# A minibinder against shikimate kinase AroL

The site on Escherichia coli shikimate kinase AroL poses a problem of mixed chemistry. Acidic and basic side chains lie beside hydrophobic patches, so a binder has to cover nonpolar surface while accommodating both kinds of charge.

Target sequence: MTQPLFLIGIDKPTVKRIGKGHSDRCFTTAPRPDQWLQSQLNMTVAEIVEREEWAGFRARETAALEAVTAPSTVIATGGGIILTEFNRHFMQNNGIVVYLCAPVSVLVNRLQAAPEEDLRPTLTGKPLSEEVQEVLEERDALYREVAHIIIDATNEPSQVISEIRSALAQTINC

Starting binder, 65 residues in three helices: MSRRRRRLLRRLARRFVREYRRENGGPKVSVRKAFLHFFLEVMDAEDVSDKDAAEFSKEFLKENQ

Predicted starting complex, target first:
């Protein structure tokens, strides 16, 4: 039986994909906290926020994180999970935290997935990629503070999973 | 994405952007930067397709910048 593996990072699709692929002898994939929460309430996140405000949603997100955490599981988390101090300490104290680094271009591409035209500069004249970089840099410090393992997630999913397993083998006998 | 879901997300995005900007420096925080935080915290949890997310983002920023 091993400690839980928490996957964090700014790019939710990457975190989800790696979490699904990381099932093996030592780990099974847990329900994501947002999935668990929505299934328990039969509501979307937007509906929860409308009913209970942001503070209510954040409290439920913490409860969901605690509820899905179990030994020998991989837990893919949302990009905002690290914004709550309790969640950061909970993950650090209860498992191994893996930060999946994604490049700016991934987020820019997601915002432009139907690109008749690029998003225009803001009132300050900054390009979209510069503002995405600013947001990423603001969160990067929190991710690095929490993480036990930091992985470059730009490689193919199988390579990323292999790198995670290699890093874990130095700490987990499975 | 349904019209009801889009209207709810638009309403929430406007409120989030207003509140985020107020709490984080007012005019120094652009509408787009505040919206990027909404995108990462809410839209990703909604499992909205990349196409729907891009269309929503484009429309929101056109209307609110």
């Amino acid at each position: 039986m091993t400690q839980p593996l928490f996957l964090i990072g700014i790019d939710k699709p990457t975190v989800k994909r790696i979490g699904k692929g990381h099932s093996d002898r030592c780990f099974t994939t847990a329900p994501r906290p947002d999935q668990w929460l929505q299934s328990q309430l039969n509501m979307t996140v937007a509906e929860i926020v409308e009913r209970e405000e942001w503070a209510g949603f954040r409290a439920r997100e913490t409860a969901a994180l605690e509820a899905v955490t179990a030994p020998s599981t991989v837990i893919a988390t949302g990009g905002g999970i690290i914004l709550t101090e309790f969640n950061r300490h909970f993950m650090q104290n209860n498992g191994i935290v893996v930060y999946l680094c994604a490049p700016v271009s991934v987020l820019v591409n997601r915002l432009q997935a139907a690109p008749e035209e690029d998003l225009r500069p803001t009132l300050t004249g900054k390009p979209l990629s510069e503002e995405v970089q600013e947001v990423l840099e603001e969160r990067d410090a929190l991710y690095r503070e929490v993480a036990h393992i930091i992985i470059d997630a730009t490689n193919e999913p199988s390579q990323v999973i292999s790198e995670i397993r290699s890093a874990l083998a130095q700490t987990i006998n499975c | 994405m349904s019209r009801r879901r889009r209207r709810l997300l638009r309403r929430l995005a406007r409120r989030f952007v207003r509140e985020y900007r107020r709490e984080n420096g007012g005019p120094k925080v652009s509408v787009r930067k505040a919206f990027l935080h909404f995108f990462l915290e809410v839209m990703d949890a909604e499992d909205v397709s990349d196409k729907d997310a891009a269309e929503f983002s484009k429309e929101f920023l056109k209307e609110n910048q």

Every structure and outcome here is a computational prediction, with no laboratory measurement behind it. Each variant is built on, and compared with, the working design, the best so far. Edits are always to the binder.

## Helix 1 and the ends of helix 2

The first variant has glycine in place of Asp44 and lysine in place of Glu46, and is predicted to bind less tightly than the starting design. The pose shifts. Position 44 loses its salt bridge to target Arg110, while position 46 trades hydrogen bonds to the backbone of target Val45 and Ala46 for a potentially repulsive spot near target Arg17.

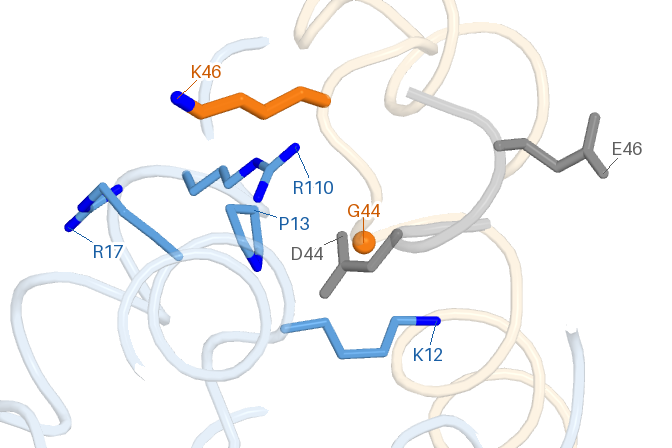
Lysine in place of Glu46 and glycine in place of Asp44 near target Pro13, Arg17 and Arg110, with the old binder laid onto the new pose, old side chains gray, new ones orange and target residues blue. In every panel, a dashed line is a polar contact in that particular model; the text follows the consensus of the predictions, so the two can differ.

With lysine in place of Leu8 and histidine in place of Ser30, the predicted interaction is greatly weakened. Lysine pairs with target Glu47 but gives up leucine's packing against target Ala46, Glu47 and Glu50. Histidine drops serine's hydrogen bond to target Glu131. The new salt bridge apparently cannot offset these losses.

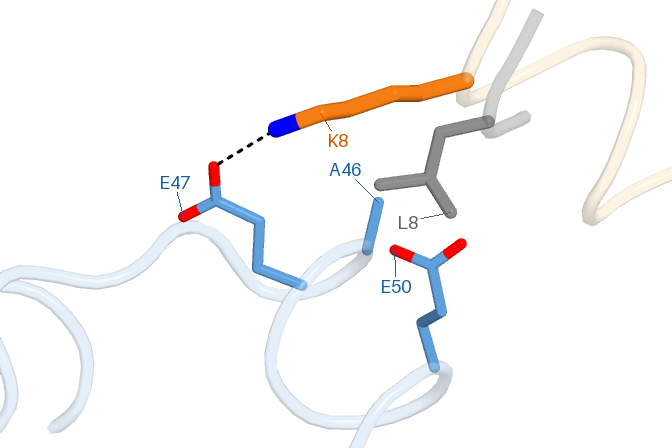
Lysine in place of Leu8, with target Ala46, Glu47 and Glu50.

## Along helix 2

With methionine in place of Leu36 and proline in place of Ala45, binding would be expected to improve. Methionine keeps leucine's partners, target Leu111, Glu131, Val132 and Val135. Proline rests on target Pro13, whereas alanine met target Gln38 and Val45. These contacts offer no clear reason for the gain. Both edits enter the working design.

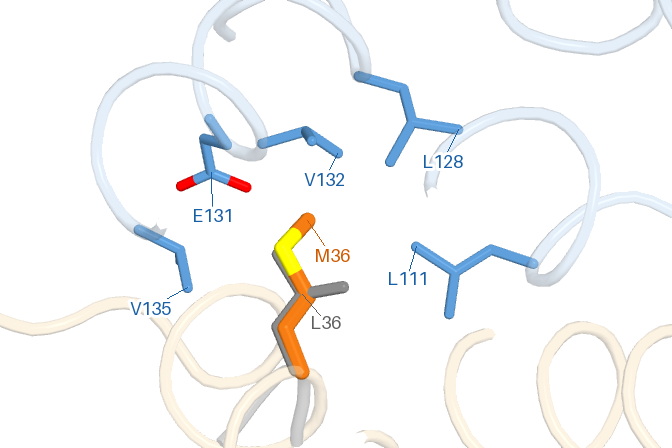
Methionine in place of Leu36, with target Leu111, Glu131, Val132 and Val135.

The variant with glutamate in place of Asp44 and threonine in place of Ser57 is a stronger predicted binder. The longer acid pairs with target Arg110 instead of Lys16, and lies near target Asp11 instead of Asp34. On helix 3, threonine settles against target Leu111, which serine only grazed. Either change could help, and both are carried forward.

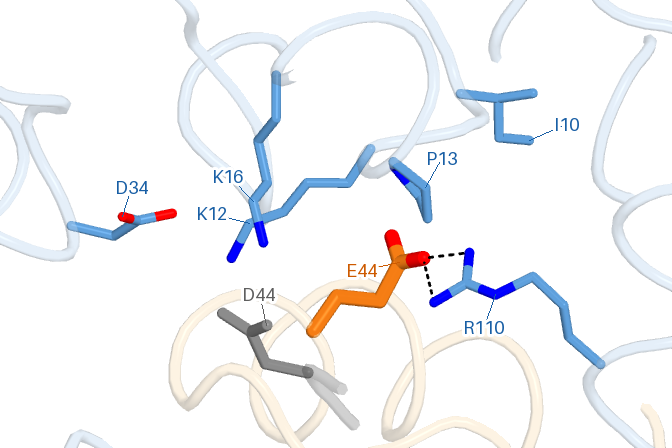
Glutamate in place of Asp44, with target Lys12, Lys16, Asp34 and Arg110.

Glutamine in place of Arg32, isoleucine in place of Met36 and threonine in place of Val42 are together predicted to lower affinity sharply. Glutamine reduces the salt bridge with target Glu131 to a hydrogen bond. Isoleucine exchanges target Leu111 for Leu128, and the more polar threonine keeps target Trp54 but leaves Val45 and Ala46. The blame cannot be apportioned.

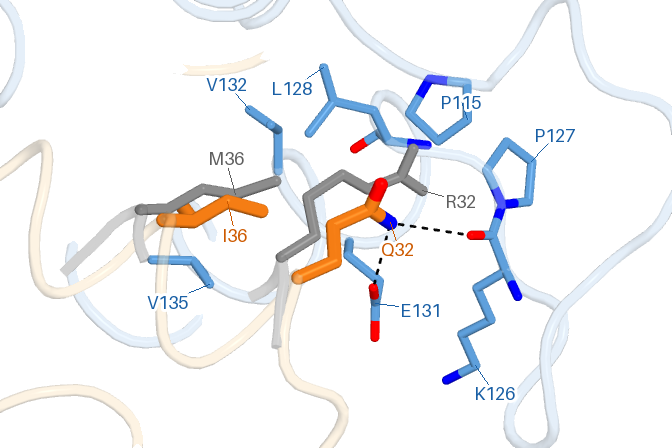
Isoleucine in place of Met36 and glutamine in place of Arg32, with target Lys126, Leu128, Glu131 and Val135.

For the binder with isoleucine in place of Met36, tyrosine in place of Phe39 and glycine in place of Asp47, modelled association is favored over the working design. Isoleucine loses target Leu111, while tyrosine keeps phenylalanine's hold on target Leu107, Arg110 and Leu111. Glycine gives up loop salt bridges to target Lys12, Lys16 and Arg32, and binder Glu44 takes over the pairing with that arginine. The gain has no obvious single source, and all three edits are kept.

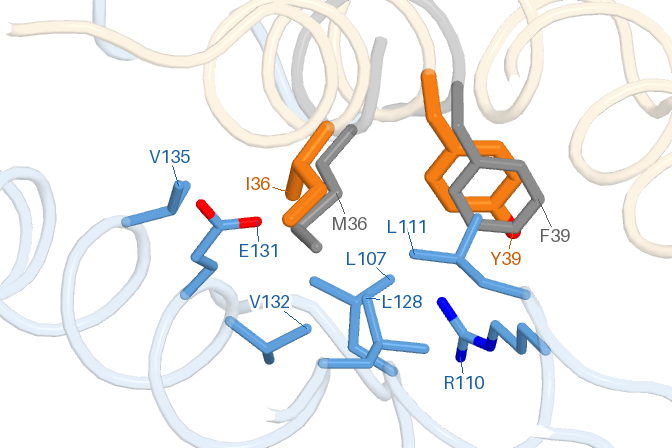
Isoleucine in place of Met36 and tyrosine in place of Phe39, with target Leu107, Arg110, Leu111 and Val135.

## Charged positions and their neighbors

A variant with tryptophan in place of Arg5 and valine in place of Lys33 is expected to bind far less tightly. Position 5 only skims the target with either side chain. Lysine bridged target Glu134 and Glu138 and lay against Val135, whereas valine reaches only target Glu131. Losing a positive charge beside this acidic helix is the likelier cause.

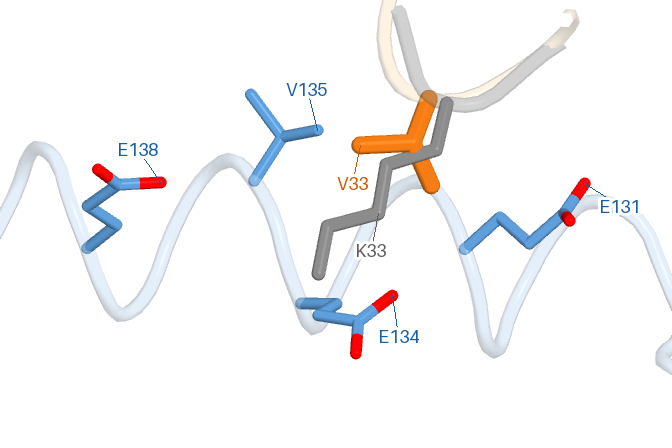
Valine in place of Lys33, with target Glu131, Glu134, Val135 and Glu138.

With glutamate in place of Ile36, proline in place of Glu44 and glutamate in place of Gln65, the computed interaction is severely weakened. No reliable pose emerges, so the new contacts are unknown. An acid facing target Glu131, Val132 and Val135 is plausibly costly, as is a proline that removes the salt bridge to target Arg32 and may distort helix 2.

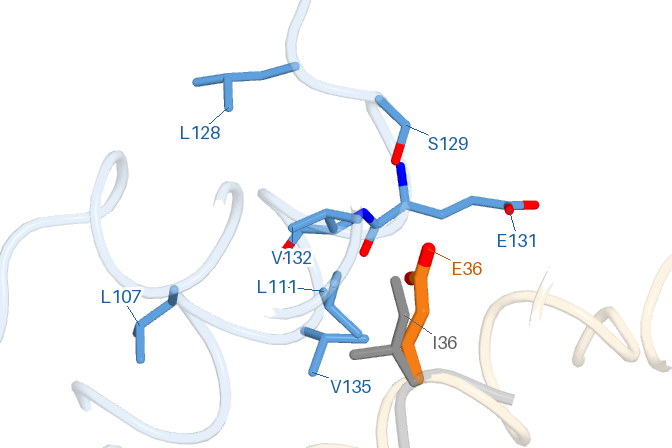
Glutamate in place of Ile36, with target Glu131, Val132 and Val135.

With alanine in place of Leu9, lysine in place of Arg15 and arginine in place of Glu46, predicted binding is badly compromised. Alanine no longer reaches target Ala46, and lysine touches target Glu53 without the former salt bridge. The new arginine pairs with target Asp34 but approaches target Arg32, abandoning glutamate's hydrogen bond to the backbone of target Ala46.

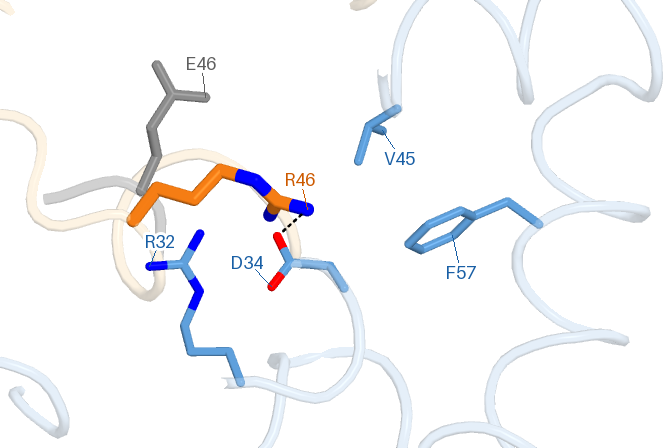
Arginine in place of Glu46 near target Arg32, Asp34 and Val45, with the old binder laid onto the new pose.

The variant with glutamine in place of Arg32, isoleucine in place of Val42 and aspartate in place of Gly47 is a weaker predicted binder. Glutamine again loses the salt bridge to target Glu131, along with contacts to target Thr122 and Pro127. Isoleucine stays on target Trp54 but swaps Ala46 for Val45. Aspartate regains salt bridges to target Lys16 and Arg32, while binder Glu44 loses its own, so the two acids may compete.

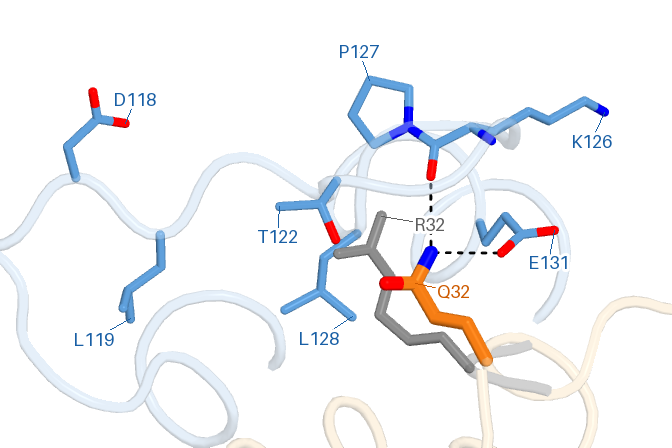
Glutamine in place of Arg32, with target Thr122, Lys126, Pro127, Leu128 and Glu131.

Lysine in place of Arg15, glycine in place of Leu40 and tyrosine in place of Pro45 are together expected to lower affinity greatly. This time lysine keeps the salt bridge to target Glu53. Tyrosine reaches beyond proline's contact with target Asp34, touching target Phe57 and hydrogen-bonding to Glu61. Glycine, however, vacates target Leu107 and Arg139 and may destabilize helix 2.

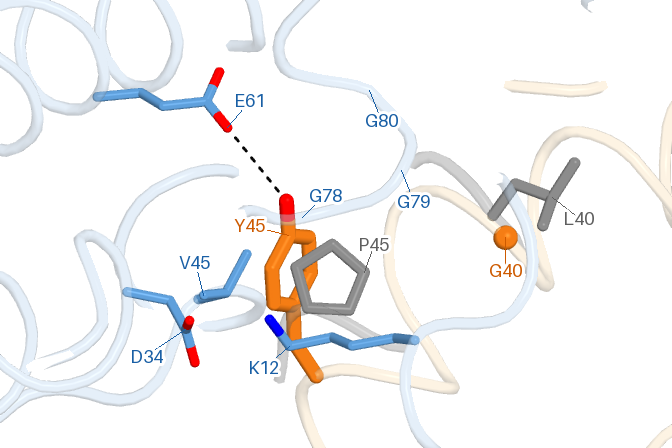
Tyrosine in place of Pro45 and glycine in place of Leu40, with target Lys12, Asp34, Val45 and Glu61.

For the binder with aspartate in place of Glu41 and tyrosine in place of Val42, predicted association is strongly disfavored. Glutamate spanned target Arg58 and Arg139. The shorter aspartate holds only Arg139 and moves from target Leu83 to Gly80. Tyrosine remains on target Trp54, but its bulk may disturb helix 1, where binder Leu8 and Leu9 lose packing.

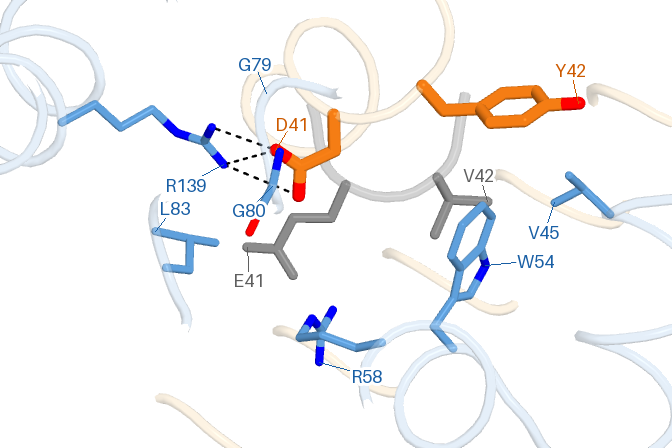
Aspartate in place of Glu41 and tyrosine in place of Val42, with target Trp54, Arg58, Gly80 and Arg139.

A variant with serine in place of Arg32 and glutamate in place of Leu61 is predicted to bind less tightly. Serine is too short to reproduce arginine's salt bridge to target Glu131 or its hydrogen bonds to the backbone of target Lys126 and Pro127. Position 61 is at most marginally in contact, so the missing arginine is the more plausible explanation.

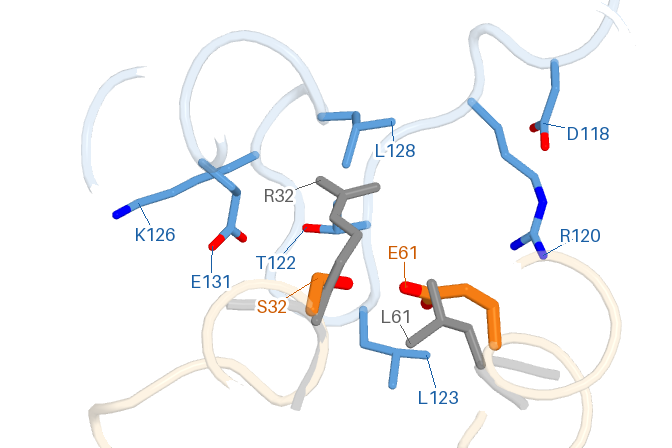
Serine in place of Arg32 and glutamate in place of Leu61, with target Thr122, Leu123, Lys126 and Glu131.

With histidine in place of Arg15, asparagine in place of Glu41 and leucine in place of Pro45, the modelled interaction is much weakened. Histidine loses target Glu53. Neutral asparagine hydrogen-bonds to target Arg139 but replaces neither of glutamate's salt bridges. Leucine adds packing on target Lys12, Val45 and Phe57, apparently too little to compensate.

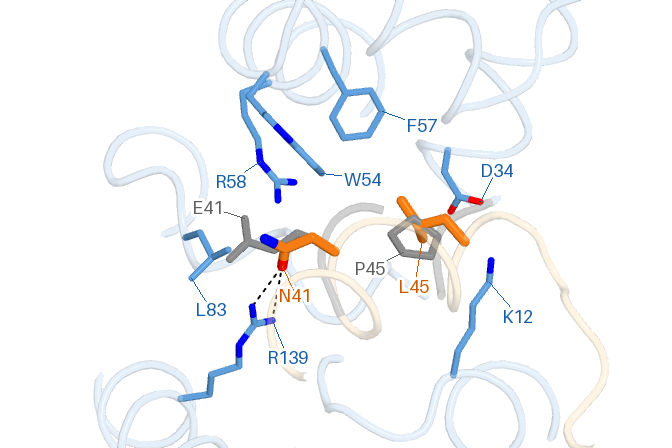
Leucine in place of Pro45 and asparagine in place of Glu41, with target Lys12, Phe57, Arg58 and Arg139.

## The packing faces of helices 1 and 2

With threonine in place of Ile36 and lysine in place of Glu46, binding would be expected to suffer seriously. Threonine still meets target Val132 and Val135 but loses Glu131. Lysine only brushes target Asp34, forfeiting glutamate's grip on target Thr44, Val45 and Ala46. As in the earlier variant with this lysine, the pose shifts, which suggests that it fits poorly.

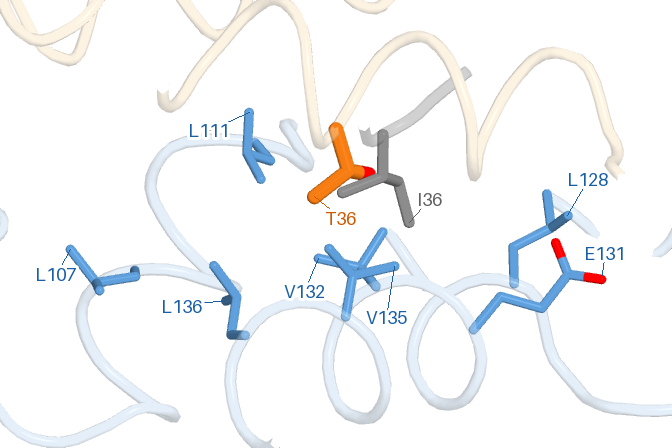
Threonine in place of Ile36, with target Glu131, Val132 and Val135.

The variant with glutamine in place of Arg11 and leucine in place of Ile36 is predicted to be about as effective as the working design. Leucine covers the same target residues, Glu131, Val132 and Val135. Glutamine lets go of target Glu50, hinting that this salt bridge is dispensable. Neither edit is kept.

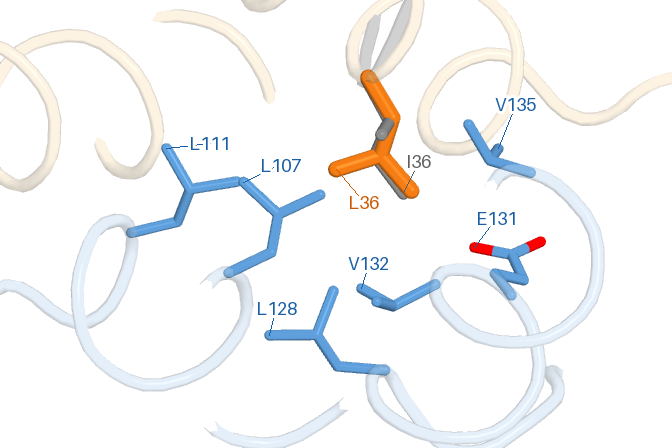
Leucine in place of Ile36, with target Glu131, Val132 and Val135.

Tyrosine in place of Arg5 and valine in place of Leu8 are together predicted to lower affinity steeply. Tyrosine makes firmer contact with target Thr44, but the shorter valine loses target Glu47, and binder Leu9 leaves target Ala46. Looser helix 1 packing may be responsible, though removing a positive charge near this acidic surface could also matter.

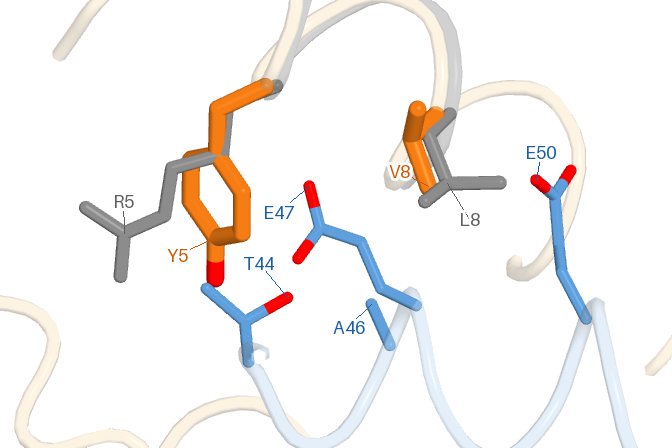
Valine in place of Leu8 and tyrosine in place of Arg5, with target Thr44, Ala46, Glu47 and Glu50.

For the binder with phenylalanine in place of Leu12 and valine in place of Glu44, computed association is disfavored. Phenylalanine adds target Trp54 to leucine's partners, Ala46 and Val49. Valine lies against target Lys12 but cannot supply the salt bridge to target Arg32 or the hydrogen bond to the backbone of target Gly79. Those polar losses may outweigh the added packing.

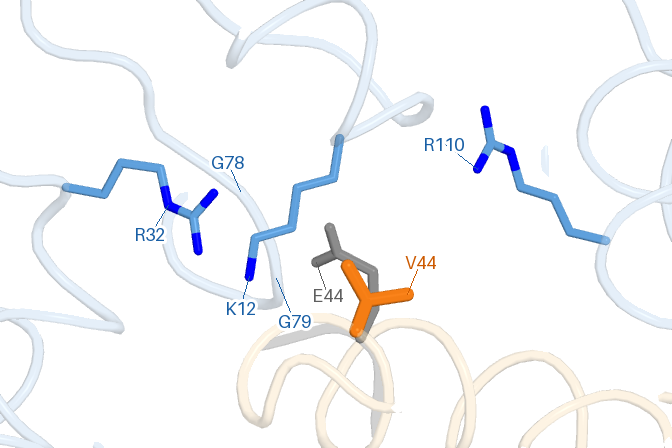
Valine in place of Glu44, with target Lys12, Arg32 and Gly79.

A variant with tyrosine in place of His37 and glutamine in place of Glu46 is expected to bind about as tightly as the working design. Tyrosine keeps target Val135 and Glu138, and leans on target Arg139 instead of hydrogen-bonding to it. Glutamine reproduces glutamate's contacts, suggesting that shape and hydrogen bonding matter more here than negative charge. The working design is unchanged.

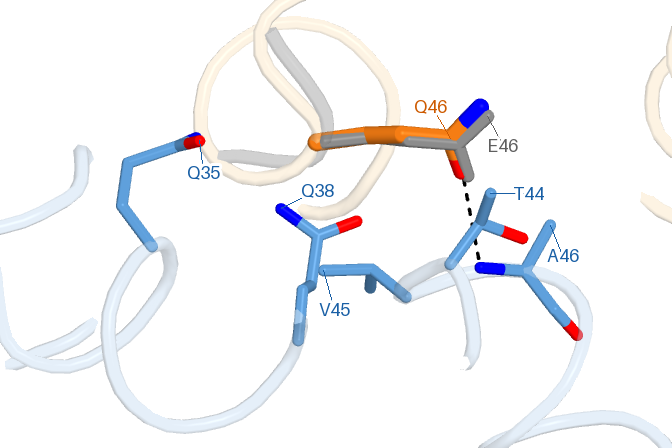
Glutamine in place of Glu46, with target Gln38, Thr44, Val45 and Ala46.

## The assembled interface

The best design carries Ile36, Tyr39, Glu44, Pro45, Gly47 and Thr57. It has a confidently modelled interface and is predicted to bind far better than the starting binder.

Final sequence: MSRRRRRLLRRLARRFVREYRRENGGPKVSVRKAFIHFYLEVMEPEGVSDKDAAEFTKEFLKENQ

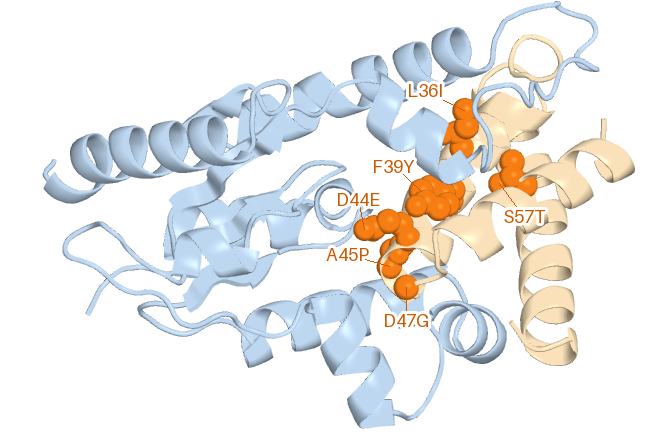
The whole final complex, with the target pale blue, the binder pale orange and the side chains that differ from the start as orange spheres.

## What this target wants

Because every variant combines edits, the preferences at individual positions are inferences. On helix 1, the predictions favor leucines at 8, 9 and 12 against the target surface around Ala46, with Arg15 facing target Glu53. Binder Arg11 appears replaceable.

At the start of helix 2, they favor binder Arg32 and Lys33 opposite target Glu131, Glu134 and Glu138. The middle suits hydrophobic packing: isoleucine or leucine at 36, an aromatic ring at 39, leucine at 40 and a compact valine at 42 against target Trp54. Further along, the predictions favor glutamate at 41 to span target Arg58 and Arg139, glutamate at 44 near the target's basic residues, proline at 45, and glutamate or glutamine at 46.

They argue against a positive charge at 46, polar residues at 36, and shortening or neutralizing the side chains at 32, 33 and 41. Shrinking the leucines at 8, 9 and 40 also accompanies weaker predicted binding, and bulkier side chains at 12 or 45 do not rescue the variants that carry them, despite their extra contacts.